# Mutating an antibody against the trigger factor PPIase domain

The target is the FKBP-type PPIase domain of Ehrlichia ruminantium trigger factor: GDKVVVDYQNRIKGKMLKGGDTKDLAVIVGRGLVLKDFEDQLIGMKIGESKSFPIQFPDNYGVAYLVGKSADVSVTVKNIFMMKAI

Starting antibody Fv, numbered sequentially along each chain: VH: EVQLVQSGAEVKKPGASVKVSCKASGYTFTDYFIHWVRQAPGQGLEWIGGINPKNGKAKYRQKFQGRVTMTADTSTSTVYMELSSLRSEDTAVYYCARDMYGLDDPLPEDPEEVWGQGTLVTVSS VL: DVQVTQSPSSLSASVGDRVTITCRSSQSLQDFFRTNLLSWYLHKPGKAPQLLIYEASKRQSGVPDRFSGSGSGTDFTLTISSLQPEDFATYYCMQNFLKPLTFGQGTKVEIK

Folding the sequences together gives this model.
């Protein structure tokens, strides 16, 4: 449920994907707003920590050229915020 | 010019099957996923499924699983959708449509979605 | 399955009016690349659906600039800035984030 602000980069076969260099992305972990595998990798990371990992696109992904593809992701956690009751 | 031309209207009895064709031209047939969408009278648009003509693999919406088969014939650049065990609620106009994204190309410079003209299938007793 | 719901189901308008149609998704349609995978279609009886807007805000080639799309995540809007006689039709949103692809129930735009 925590809000995590990250910078990240995505590459397929060593090339950066269109829109794959993102800064200050806010992710609310556990909300399913981005791919679950990406969210799972953010669990337990600390502010300033960087991590690299592969992400697999699912077979039912809507965008045809990404179906079954894998991307190499590099992420840096910029901030972590505790979510307040709304 | 990219075109999808579908087979003509069909009238079927309940329990029969129908096979609708969709012939592609003006592009490399195996580069694009082909979708099938229908509209029953008074209803909205409904995705049925689609097929990757490069490898012949299809995906279907769950409600059609077991009743629908989609195939591709690369020698004639034609996809087919066969729907079996027809019921009156299967009366609809059936469309094929070419995905706007290429199967291996992340984003064509000028992406284009192309639709067939539609095929009316009427199921009546 | 991802559900999309349109509002309103129908509306009456005159030529020249500004028309706004909304689409709400049961989950975010923003993909890993921050692309919002939501499309808008125009559909007239006897004709194939016509793609108007893809990726929430991008106009398909040949579509007049009076059509615009906006929104992100779960909430999206199609705007027709000045309705023309040829724009009386049924409009659908459609999500292509995950298969099965799903359409909204449609919004019929009728002559007042």
């Amino acid at each position: 449920g925590d809000k995590v602000v990250v910078d990240y980069q995505n590459r397929i076969k060593g090339k950066m994907l269109k829109g794959g260099d993102t800064k200050d992305l806010a992710v609310i972990v556990g909300r399913g707003l981005v791919l679950k595998d990406f969210e799972d990798q953010l669990i337990g990371m600390k502010i300033g920590e960087s991590k690299s990992f592969p992400i697999q696109f699912p077979d039912n992904y809507g965008v045809a050229y990404l179906v079954g593809k894998s991307a190499d992701v590099s992420v840096t956690v910029k901030n972590i915020f505790m979510m307040k009751a709304i | 010019e990219v075109q999808l031309v579908q087979s003509g209207a069909e009238v079927k009895k309940p329990g029969a099957s129908v096979k609708v064709s969709c012939k592609a031209s003006g592009y490399t047939f195996t580069d694009y996923f082909i979708h099938w969408v229908r509209q029953a009278p008074g209803q909205g648009l409904e995705w049925i499924g689609g097929i990757n003509p490069k490898n012949g693999k299809a995906k279907y919406r769950q409600k059609f699983q077991g009743r629908v088969t989609m195939t591709a014939d690369t020698s004639t650049s034609t996809v087919y959708m066969e729907l079996s065990s027809l019921r009156s609620e299967d009366t609809a106009v059936y469309y094929c449509a070419r995905d706007m994204y290429g199967l291996d190309d992340p984003l064509p410079e000028d992406p284009e979605e192309v639709w067939g003209q539609g095929t009316l299938v009427t199921v009546s007793s | 399955d991802v559900q999309v719901t349109q509002s309103p189901s129908s509306l009456s308008a005159s030529v020249g009016d500004r028309v706004t149609i909304t689409c709400r998704s049961s989950q975010s349609l923003q993909d890993f690349f921050r692309t919002n995978l939501l499309s808008w279609y125009l559909h007239k009886p006897g004709k194939a659906p016509q793609l108007l807007i893809y990726e929430a805000s991008k106009r398909q080639s040949g579509v007049p600039d009076r059509f615009s799309g906006s929104g992100s995540g779960t909430d999206f809007t199609l705007t027709i800035s000045s309705l023309q006689p040829e724009d009386f039709a049924t409009y659908y949103c459609m999500q292509n984030f995950l298969k099965p692809l799903t359409f909204g129930q449609g919004t019929k735009v009728e002559i007042k």

All structures here are computed, so every effect on binding is a prediction rather than a measurement.

## 1. Light-chain F97M

Does F97M tend to improve or spoil binding?

Prediction: It seems to do neither. With either phenylalanine or methionine at this CDR-L3 position, the antibody cannot be placed reliably on the target. The starting design remains the baseline.

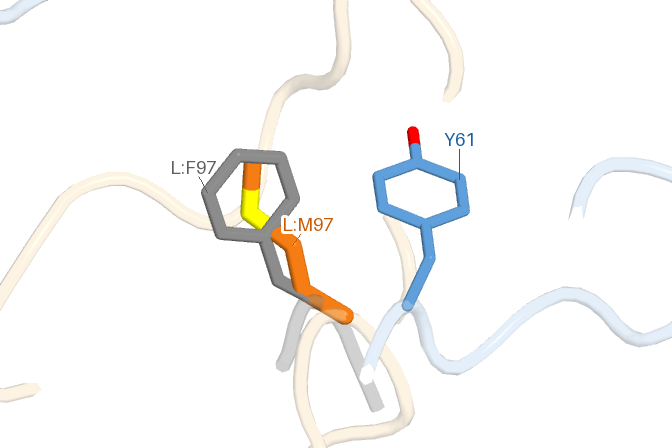
Light-chain F97M near target Y61, with the old side chain gray, the new one orange and target residues blue. In every panel, a dashed line is a polar contact in that particular model; the text goes by what most predictions agree on, which may be fewer bonds.

## 2. Heavy-chain K57R/K59F with light-chain T35I

Do these mutations weaken or strengthen binding?

Prediction: Neither; it holds steady. These CDR-H2 and CDR-L1 changes still give no trustworthy complex to interpret, and the baseline stays.

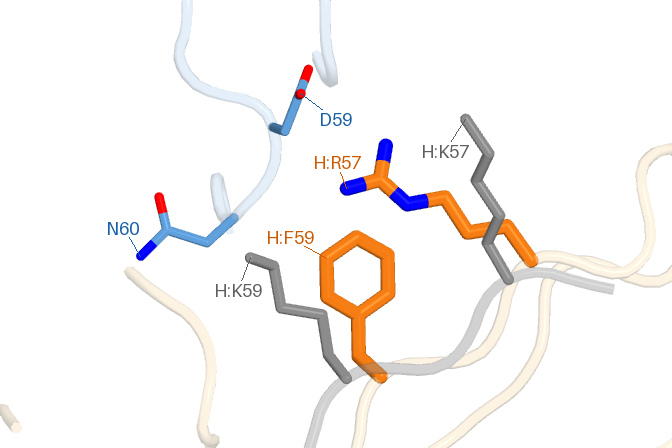
Heavy-chain K57R/K59F near target D59 and N60.

## 3. Heavy-chain K59F/L107N with light-chain D31R

Assume these mutations are introduced. Is binding expected to drop?

Prediction: No, it is expected to rise, and this variant becomes the baseline. A credible complex now emerges. Light-chain R31 in CDR-L1 lies against target Y61 and L66 and hydrogen-bonds to Y65. Heavy-chain N107 in CDR-H3 hydrogen-bonds to the backbone of target M16 and K18, which a leucine side chain cannot do. Heavy-chain F59 only grazes target D59. No single mutation can take the credit.

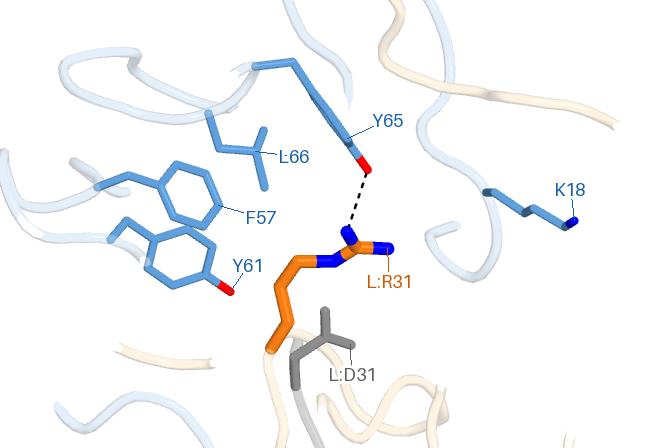
Light-chain D31R with target K18, F57, Y61, Y65 and L66.

## 4. Heavy-chain K57R

Is K57R better, worse or the same as the baseline for binding?

Prediction: About the same, so it is not kept. The CDR-H2 lysine has no lasting target contact, whereas arginine forms a salt bridge with target D59. Such a pair may gain little over contact with water.

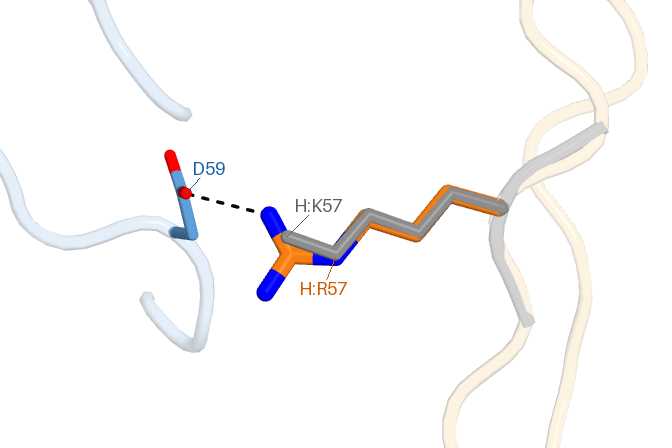
Heavy-chain K57R beside target D59, with the old binder overlaid on the new pose.

## 5. Light-chain R34M

Does R34M leave binding unchanged?

Prediction: No, modelled binding goes up, and R34M joins the baseline. In CDR-L1, arginine rests against target T22, while methionine also reaches Y8. Light-chain F32 gains contact with target L35, although light-chain R31 loses its hydrogen bond to target Y65. An uncharged, flexible side chain probably suits this partly nonpolar surface better.

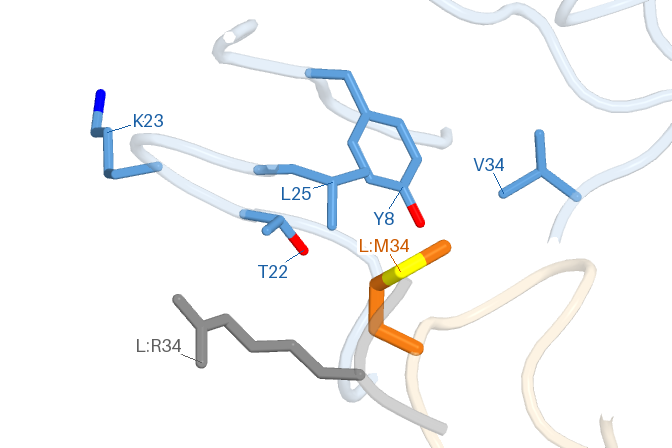
Light-chain R34M among target Y8, T22, K23, L25 and V34.

## 6. Heavy-chain E109D

How should E109D rank against the baseline?

Prediction: Roughly level, and it is set aside. The CDR-H3 glutamate only brushes target K18, and the shorter aspartate makes no persistent contact, so there is apparently little to lose.

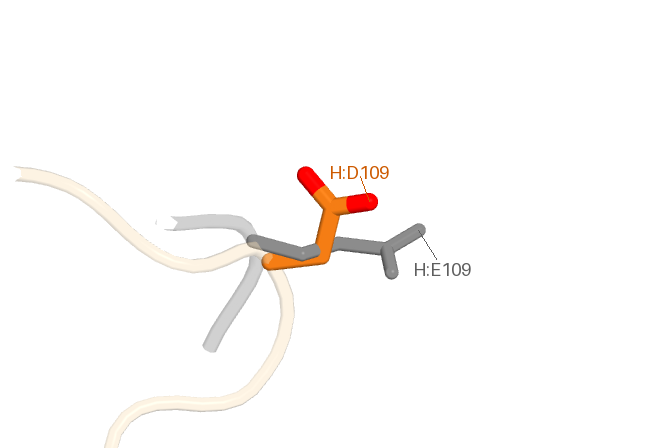
Heavy-chain E109D, with the old binder overlaid on the new pose and no target residue close enough to draw.

## 7. Light-chain L37R

Does L37R tend to improve or spoil binding?

Prediction: It tends to improve modelled binding and is carried forward. Leucine in CDR-L1 touches target Y61 and V63, whereas arginine touches only V63 and forms no salt bridge. The benefit may lie elsewhere in the loop: light-chain R31 gains a backbone hydrogen bond with target L33, while light-chain F33 bonds through its backbone to target N10 and meets V34.

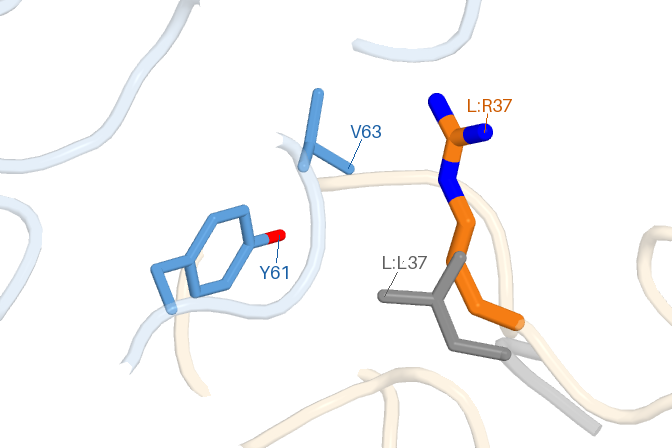
Light-chain L37R beside target Y61 and V63.

## 8. Light-chain R31F

Does R31F weaken or strengthen binding?

Prediction: It greatly weakens computed binding, so R31 stays. The arginine's backbone hydrogen-bonds to that of target L33 and L35. Phenylalanine keeps contact with target L35 and adds F57 and Y61, but the backbone pairing disappears and the antibody shifts. Light-chain F32 loses target F57, suggesting that the new ring competes with its neighbor.

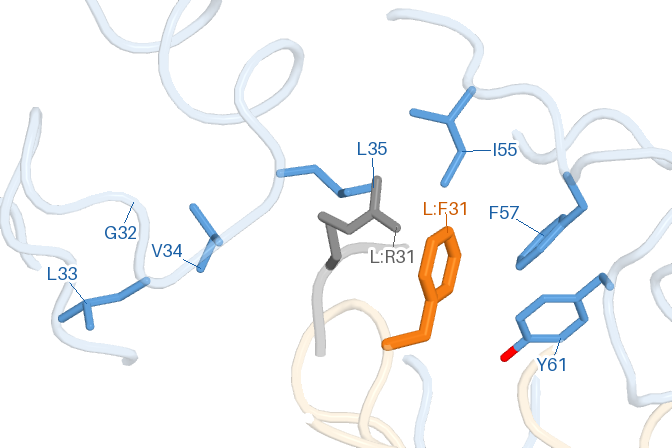
Light-chain R31F with target L33, L35, F57 and Y61.

## 9. Light-chain S28E

Assume S28E is introduced. Is binding expected to drop?

Prediction: Yes, it is expected to drop, and the baseline stands. The CDR-L1 serine hydrogen-bonds to the backbone of target L33. Glutamate lies against target G32 and L33 without that bond, and light-chain R31 also loses its backbone pairing. The small hydroxyl side chain plausibly helps hold the loop in register.

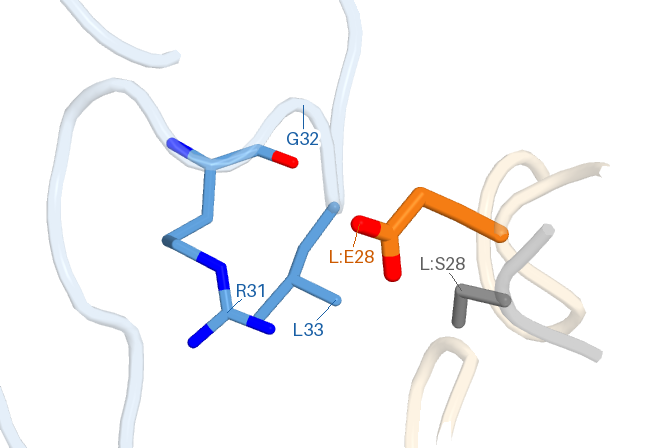
Light-chain S28E near target R31, G32 and L33.

## 10. Light-chain N96Y/L98S/K99T

Is this CDR-L3 variant better, worse or the same as the baseline?

Prediction: Worse, so it is dropped. Light-chain N96 skims target G62, while its tyrosine replacement rests on V63. Light-chain L98S gives up contact with target Y61, and K99T loses a hydrogen bond to that residue's backbone, though both positions still engage target N60. A looser hold on Y61 may be the cost, but the mutations' effects cannot be separated.

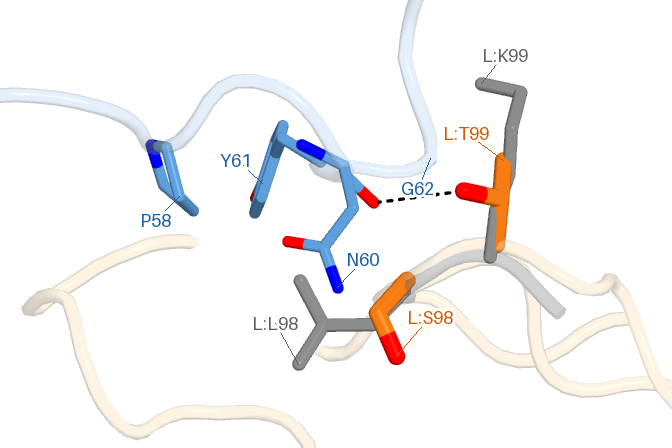
Light-chain L98S/K99T with target P58, N60, Y61 and G62.

## 11. Light-chain F97V

Does F97V leave binding unchanged?

Prediction: No, computed binding falls sharply, and F97 is retained. Valine preserves the backbone hydrogen bond with target G62 but loses the ring's contact with Y61, probably because it is too short. The neutral F97M result comes from a design with no reliable placement, so it says little about this contact.

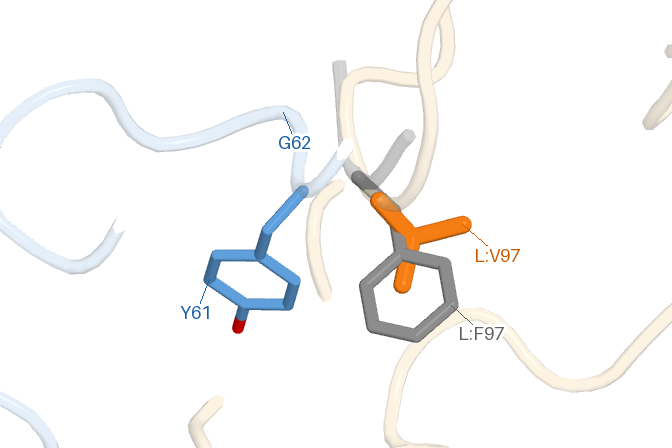
Light-chain F97V beside target Y61 and G62.

## 12. Light-chain M34K

How should M34K rank against the baseline?

Prediction: Far below it, so M34 stays. In the current baseline, methionine nestles among target L17, G19, G20, F57 and L66. Lysine keeps only G19 of these and forms a salt bridge with target D21, while the antibody shifts and CDR-L1 loses hydrogen bonds to target L33. As R34M also suggests, this position seems to prefer a nonpolar side chain to a positive charge.

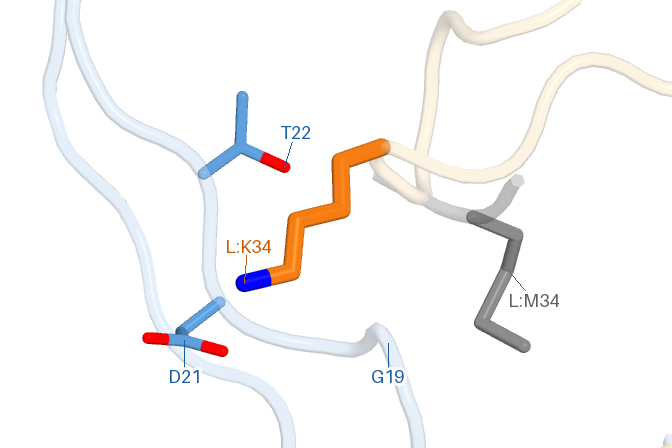
Light-chain M34K near target G19, D21 and T22, with the old binder overlaid on the new pose.

## 13. Heavy-chain P106W

Does P106W tend to improve or spoil binding?

Prediction: It seems to do neither, and the baseline is unchanged. The CDR-H3 proline sits against target Y65, whereas tryptophan reaches I12 and K69. Heavy-chain Y101 picks up contact with target Y65, so gains and losses may cancel.

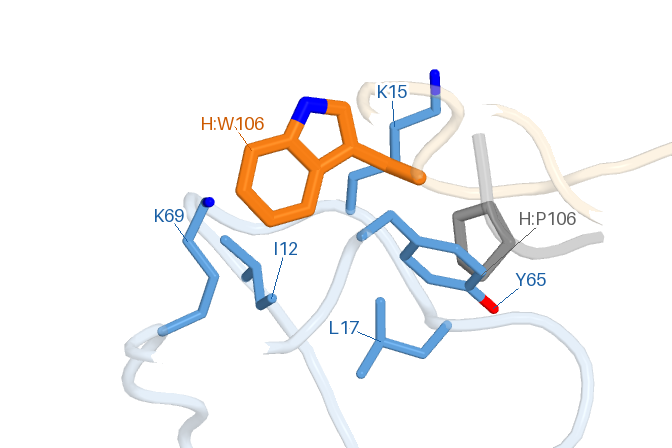
Heavy-chain P106W near target I12, Y65 and K69, with the old binder overlaid on the new pose.

## 14. Light-chain R37W

Does R37W weaken or strengthen binding?

Prediction: It weakens modelled binding and is not kept. Tryptophan retains arginine's contact with target V63 and adds packing and a hydrogen bond with Y61, yet light-chain R31 loses its backbone bond to target L33. Leucine here also touches Y61 and ranks below arginine, so nonpolar bulk against that tyrosine may hinder the loop's seating.

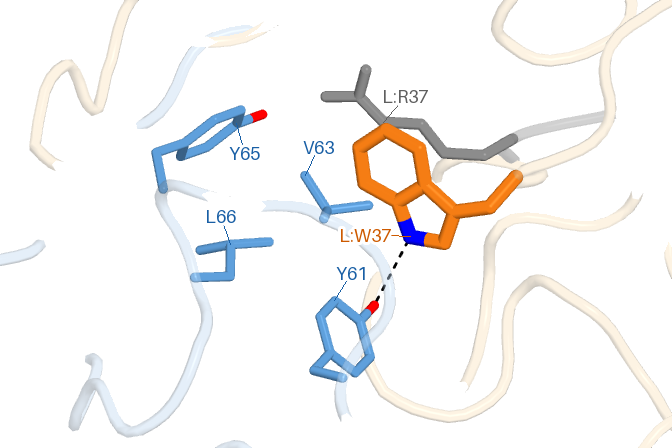
Light-chain R37W with target Y61, V63, Y65 and L66.

## 15. Light-chain F33Y

Assume F33Y is introduced. Is binding expected to drop?

Prediction: Yes, a drop is expected, and F33 stays. Either ring occupies the pocket lined by target Y8, V34, F38, F53, I55 and V73. With tyrosine, however, light-chain R31 loses its backbone pairing and light-chain F32 loses target L35. The added hydroxyl probably fits poorly in this hydrophobic pocket and nudges the loop aside.

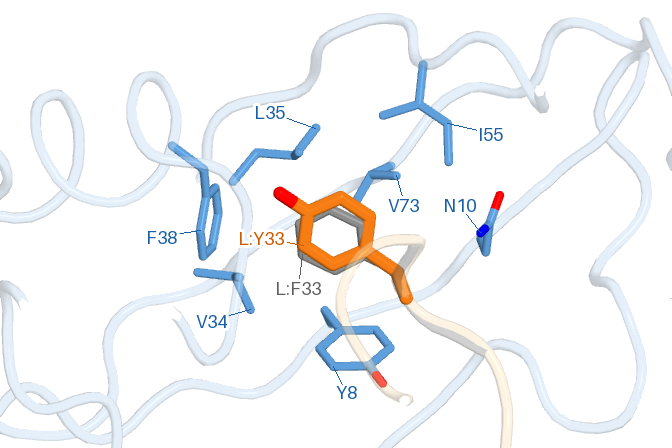
Light-chain F33Y among target Y8, N10, V34, F38, I55 and V73.

## The best design and what the target favors

The best design carries heavy-chain K59F/L107N and light-chain D31R/R34M/L37R. It is predicted to bind far better than the start, with moderate confidence in the modelled interface.

Its sequence: VH: EVQLVQSGAEVKKPGASVKVSCKASGYTFTDYFIHWVRQAPGQGLEWIGGINPKNGKAFYRQKFQGRVTMTADTSTSTVYMELSSLRSEDTAVYYCARDMYGLDDPNPEDPEEVWGQGTLVTVSS VL: DVQVTQSPSSLSASVGDRVTITCRSSQSLQRFFMTNRLSWYLHKPGKAPQLLIYEASKRQSGVPDRFSGSGSGTDFTLTISSLQPEDFATYYCMQNFLKPLTFGQGTKVEIK

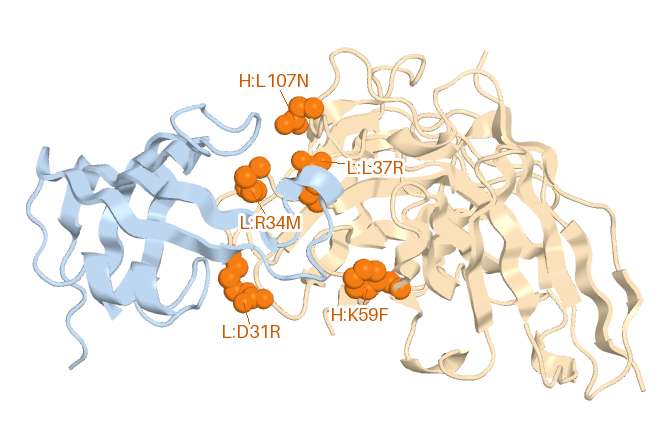
The final complex, with the target pale blue, the binder pale orange and side chains that differ from the start as orange spheres.

The predictions favor an interface led by light-chain CDR-L1. Its F33 fills the hydrophobic pocket, F32 lies against target L35, F57, P58 and Y61, and nonpolar M34 covers target L17, F57 and L66. Light-chain S28 and the backbone of light-chain R31 fasten the loop to the target backbone around L33, while arginine at light-chain 37 appears to help indirectly.

In CDR-L3, the predictions favor aromatic F97 against target Y61, with light-chain L98 and K99 along target N60 and Y61. Heavy-chain N107 offers a polar group to the backbone of target K18, and heavy-chain F59 rests on target D59 and N60, though neither is tested alone. Heavy-chain positions 57, 106 and 109 tolerate the mutations tried without benefit.

On the light chain, the predictions disfavor glutamate at 28, added aromatic bulk at 31 or 37, a hydroxyl on the ring at 33, positive charge at 34 and a short branched side chain at 97. Most of the weaker variants disturb the backbone pairing between CDR-L1 and the target, so preserving it appears to matter more than adding a salt bridge or a larger ring.